# Reading a minibinder interface on a bacterial oxidoreductase

The target is a bacterial protein containing a pyruvate/ketoisovalerate oxidoreductase catalytic domain; the sequence shown may cover just one domain. Its site combines a glycine-rich loop, a helix, a strand open to backbone pairing and an arginine-bearing loop.

Target sequence: MAEIVWLGRGGQGAFTAAKLLGAAFTIRDNEKYALAFPSFGPERRGAPVRAFTKLDTKPVVDRSQTEKADYIVILDDTLFGPQLLGLLKDDGKIIVNSKNNIEDVLTFEAEKIAAEFGLPTVNTVMFGLLVGLSGIVAADEAVEAIKGYMPAKIQERNISALLKAVQEVAE

Starting minibinder, 70 residues: DPDAGLPLEQRDFRRDARRHIRKNRRRVLRARERLLGLRGPATEEELVDFMYTHFVYVFRRGKVTLIPVQ

All structures here are computed, and each verdict on binding is a prediction from a modeled interface score, not a measurement. Every candidate carries mutations in the binder and is compared with the reference, the best design so far.

## 1. How does I67E fare?

Result: The candidate is superior by the score and becomes the reference. On the binder's second strand, I67 only grazes target R63, whereas E67 forms a salt bridge with it. Pairing opposite charges probably accounts for the gain.

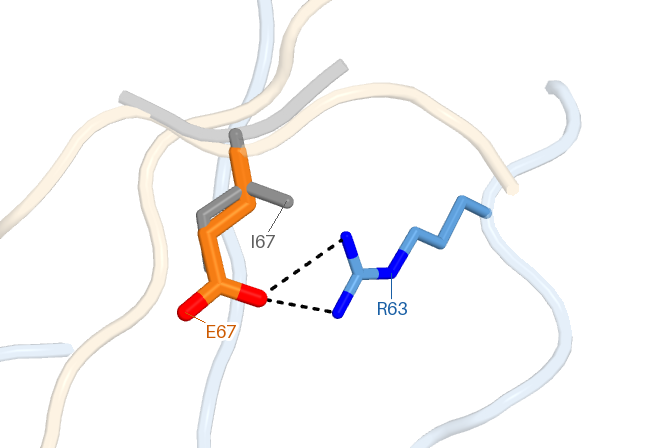
I67E beside target R63, with the old side chain gray, the new one orange and target residues blue. In every panel, a dashed line is a polar contact in that particular model; some don't hold up in repeat predictions, and the text doesn't count them.

## 2. What do P7H and F59Q do together?

Result: The pair is far inferior by the score and is dropped. In the reference, loop residue P7 rests against target G10, E43 and R44, while F59, on the first strand, nestles between the target's helix and strand, against residues including G22, A23, T26 and L35. The candidate cannot be placed reliably on the target. Putting polar glutamine in a largely nonpolar niche is a plausible cause, but neither mutation is tested alone.

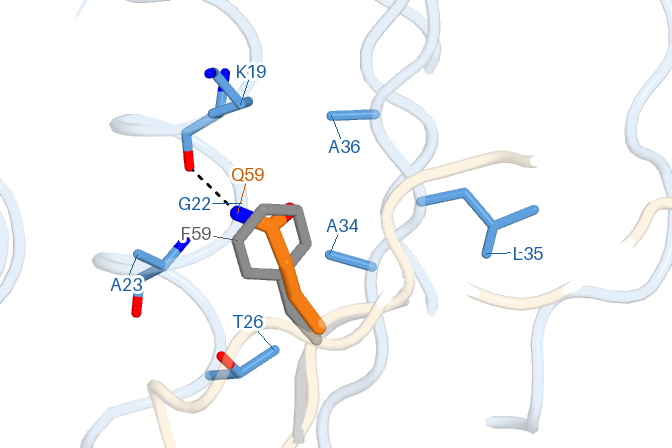
F59Q with target K19, G22, A23, T26, A34, L35 and A36.

## 3. Where does Y52E rank?

Result: Superior by the score, Y52E is carried forward. On the binder's second helix, Y52 lies against target F40, which glutamate hardly reaches. Contacts also shift at the target's glycine-rich loop, where binder L8 now meets G11 and binder E9 trades a backbone hydrogen bond at A14 for one at Q12. The benefit may be indirect, since the local contact does not explain it.

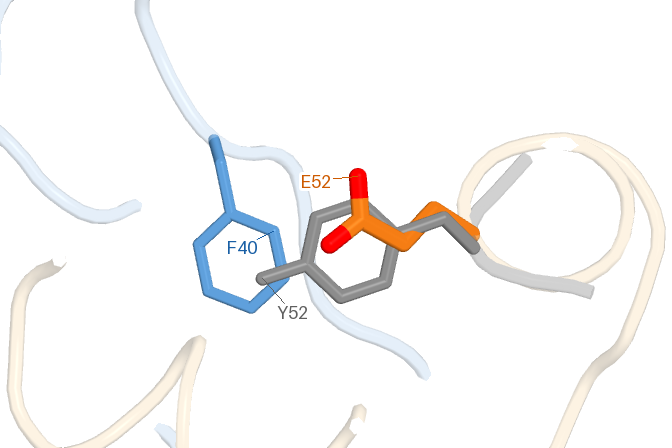
Y52E next to target F40.

## 4. What follows from L6Q with Y57E?

Result: This candidate is inferior by the score, so the reference stands. Binder loop position 6 makes no lasting target contact either way. On the first strand, E57 keeps tyrosine's backbone pairing with target A36 and its contact with F15, but loses the packing against K19. A new salt bridge from binder D16 to target K19 apparently does not compensate. Losing the ring may be the cost, though L6Q cannot be excluded.

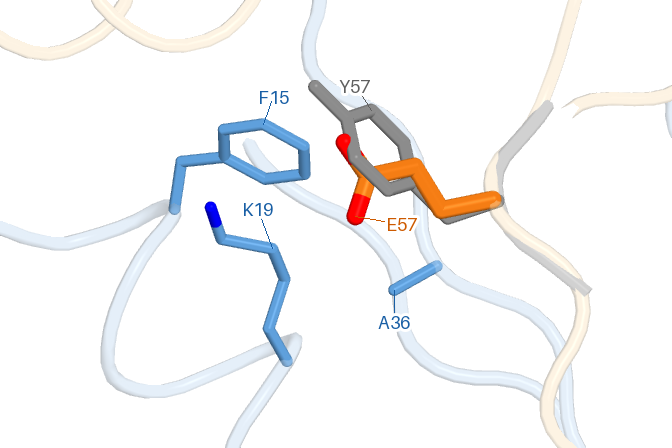
Y57E with target F15, K19 and A36.

## 5. How does E9V compare?

Result: By the score it is far inferior, and it is set aside. E9, in the binder's first helix, hydrogen-bonds to the backbone of target G11, Q12 and G13. Glycine-rich loops often cradle negative groups with their backbone amides. Valine touches target F15, P38 and F40, but its side chain cannot accept hydrogen bonds, which likely explains the drop.

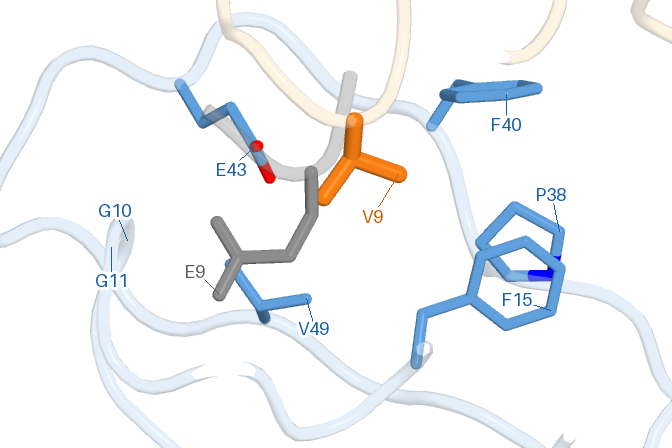
E9V amid target G10, G11, F15, P38 and F40.

## 6. What about E9M?

Result: The score rates it far inferior, leaving the reference unchanged. Methionine is closer to glutamate in length and preserves contact with target F15 and V49, yet the hydrogen bonds to the loop disappear. Reach and packing seem a poor substitute for the carboxylate.

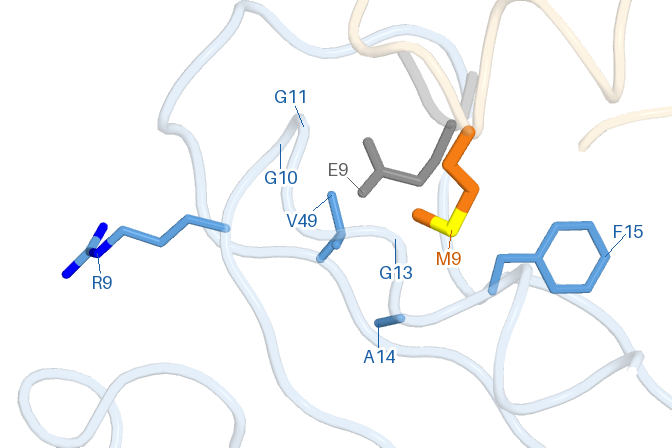
E9M near target G10, G11, G13, F15 and V49.

## 7. How do L8P and F13L fare together?

Result: The combination is superior by the score, and both mutations enter the reference. Both lie in the binder's first helix. P8 touches target G11 as leucine did, while L13 keeps target P38 but gives up F15 and F40. Proline may steady the start of the helix, but the contacts do not explain the gain, and neither mutation can be credited alone.

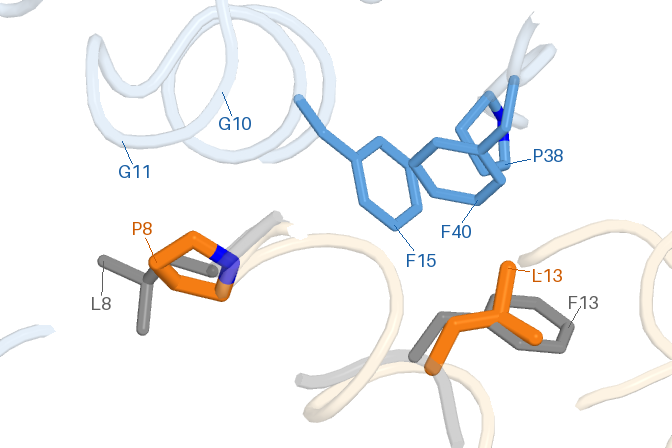
L8P and F13L with target G10, G11, F15, P38 and F40.

## 8. What does P8S do?

Result: It is about level by the score, so P8 stays. Serine only brushes target G11, and binder E9 swaps a hydrogen bond to the backbone of target Q12 for one to A14. The proline ring therefore seems dispensable here.

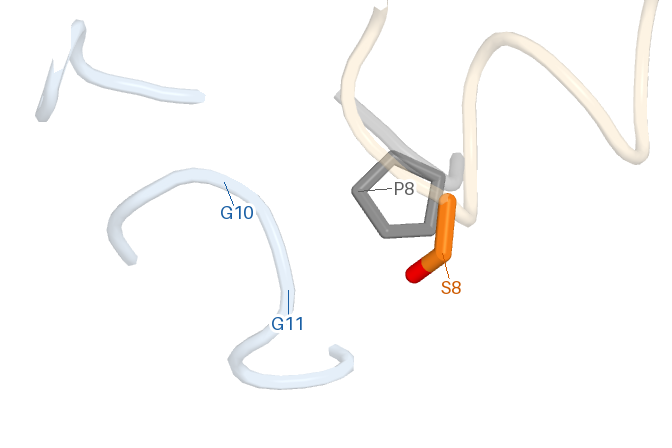
P8S beside target G10 and G11.

## 9. Where does R61K rank?

Result: Candidate and reference are comparable by the score, and R61 remains. In this binder loop, lysine loses arginine's hydrogen bond to target N30 but still lies against it and keeps the backbone bond with target T26. The lost bond appears to matter little.

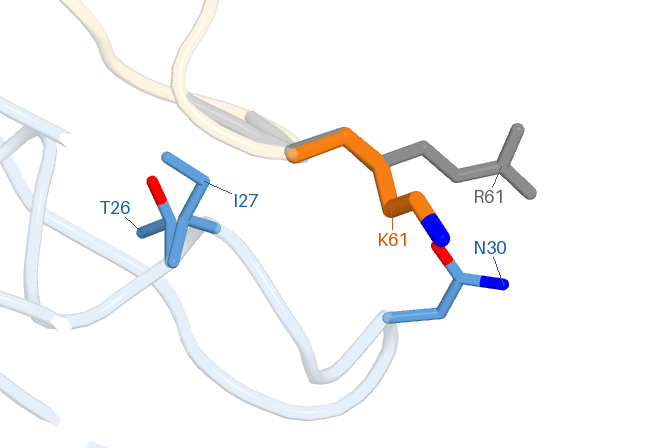
R61K with target T26, I27 and N30.

## 10. How does R61S compare?

Result: The score is essentially unchanged, and the reference holds. Serine gives up both the hydrogen bond and the packing with target N30, retaining the backbone bond to T26. Together with R61K, this suggests that the position works mainly through its backbone.

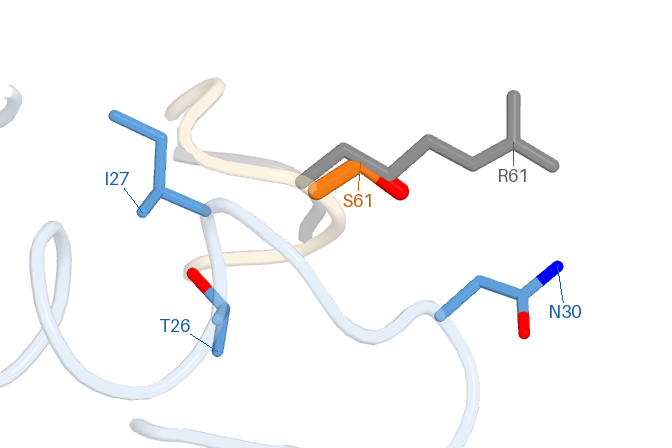
R61S with target T26, I27 and N30.

## 11. What happens with E9F?

Result: Far inferior by the score, this candidate is not kept. Phenylalanine contacts target V49 but loses glutamate's packing against G10, F15 and F40 and its hydrogen bonds to the loop. As with valine and methionine, a nonpolar side chain seems unable to satisfy this site.

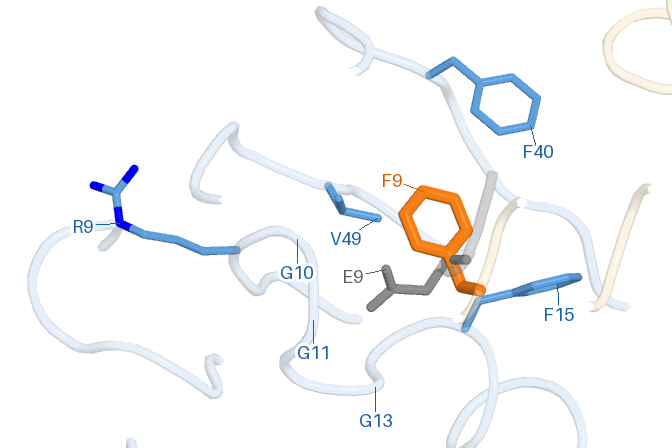
E9F among target G10, G11, G13, F15, F40 and V49.

## 12. How does P68L fare?

Result: It proves far inferior by the score, so P68 stays. On the binder's second strand, both residues make a backbone hydrogen bond to target R63. Elsewhere, binder V56 loses contact with target L35, which hardly explains so large a drop. Proline's rigidity may help hold the local shape.

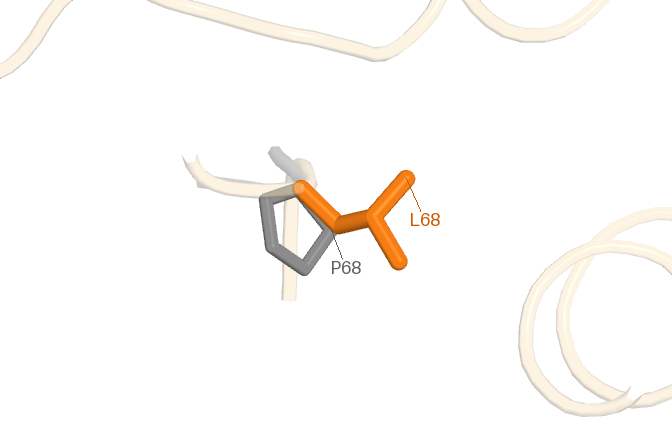
P68L, with no target residue near enough to draw.

## 13. What do E9V and R60Y do together?

Result: They are far inferior by the score, and neither is retained. V9 again lacks the hydrogen bonds to the target's glycine-rich loop. On the binder's first strand, Y60 preserves arginine's bond to the backbone of target N30 and its contact with Y33. E9V is the likely cause, given its large cost alone in candidate 5.

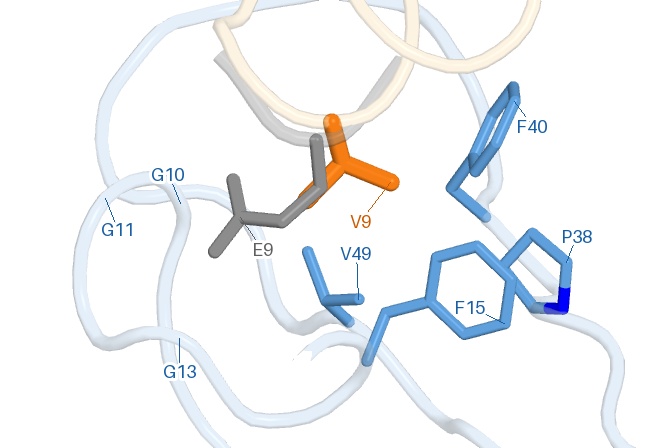
E9V with target G10, G11, G13, F15, P38 and F40.

## 14. Where does R60Q rank?

Result: It roughly ties with the reference by the score and is not adopted. Glutamine only skims target T26, N30 and Y33, losing arginine's hydrogen bond and packing. Those contacts apparently contribute little.

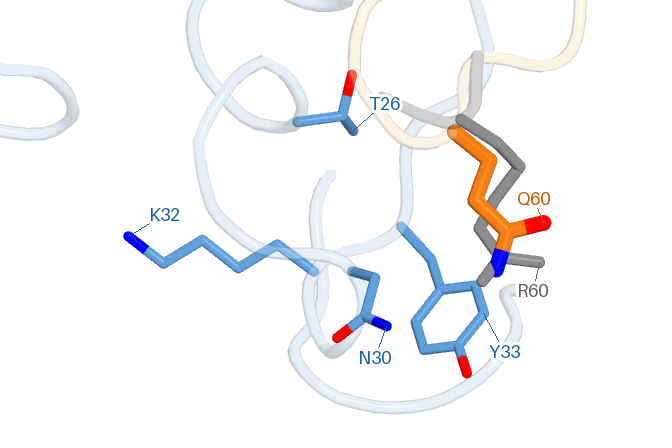
R60Q near target T26, N30, K32 and Y33.

## 15. What about R60D?

Result: By the score it is on a par with the reference, which keeps R60. Aspartate makes only glancing contact with target T26, and binder R61 loses its hydrogen bond to target N30. Tolerance of a reversed charge suggests that this position is permissive.

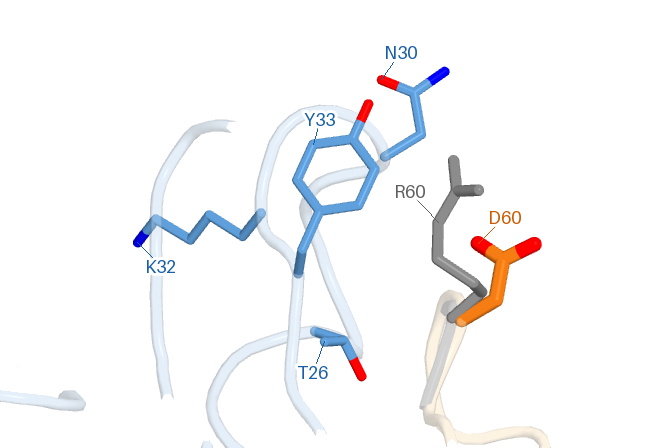
R60D near target T26, N30, K32 and Y33.

## 16. How does Y57F compare?

Result: The two are about equal by the score, so Y57 remains. Phenylalanine maintains the packing against target F15 and K19 and the backbone pairing with A36. The hydroxyl seems unnecessary, consistent with the ring doing the packing.

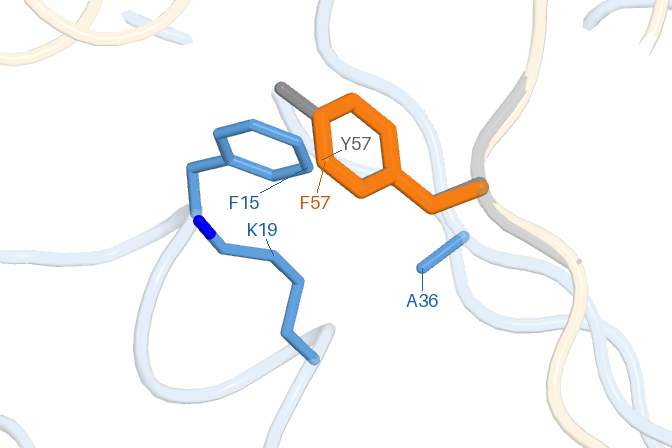
Y57F with target F15, K19 and A36.

## Which design ranks highest?

Candidate 7, carrying L8P, F13L, Y52E and I67E, is the overall best. It is far superior to the start by the score, and its interface is predicted with confidence.

Final sequence: DPDAGLPPEQRDLRRDARRHIRKNRRRVLRARERLLGLRGPATEEELVDFMETHFVYVFRRGKVTLEPVQ

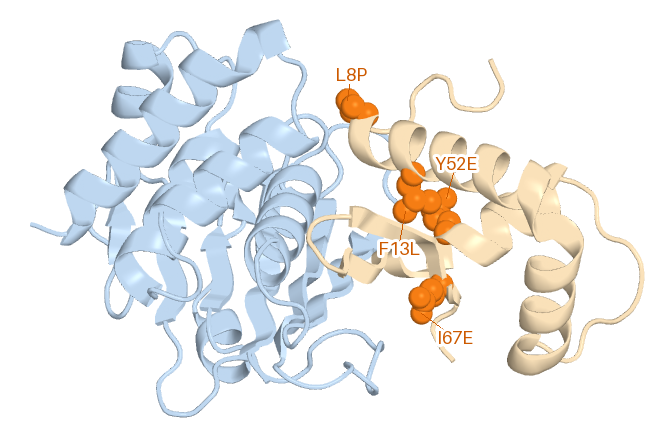
The final complex, with the target pale blue, the binder pale orange and side chains that differ from the start as orange spheres.

## What does this target want from a binder?

The predictions favor glutamate at binder position 9, hydrogen-bonded to the target's glycine-rich loop, and another at 67, paired with target R63. They also favor a binder strand that pairs with the backbone of target A34 and A36 and presents aromatic rings: tyrosine or phenylalanine at 57, and phenylalanine at 59. The case against polar replacements for those rings rests on double mutations.

Elsewhere on the binder, glutamate is preferred to tyrosine at 52, and P8 with L13 to the starting pair, for reasons the contacts leave open. Positions 8, 60 and 61 tolerate the single mutations tried. The clearest predicted liabilities to avoid are a nonpolar residue at 9 and leucine in place of P68.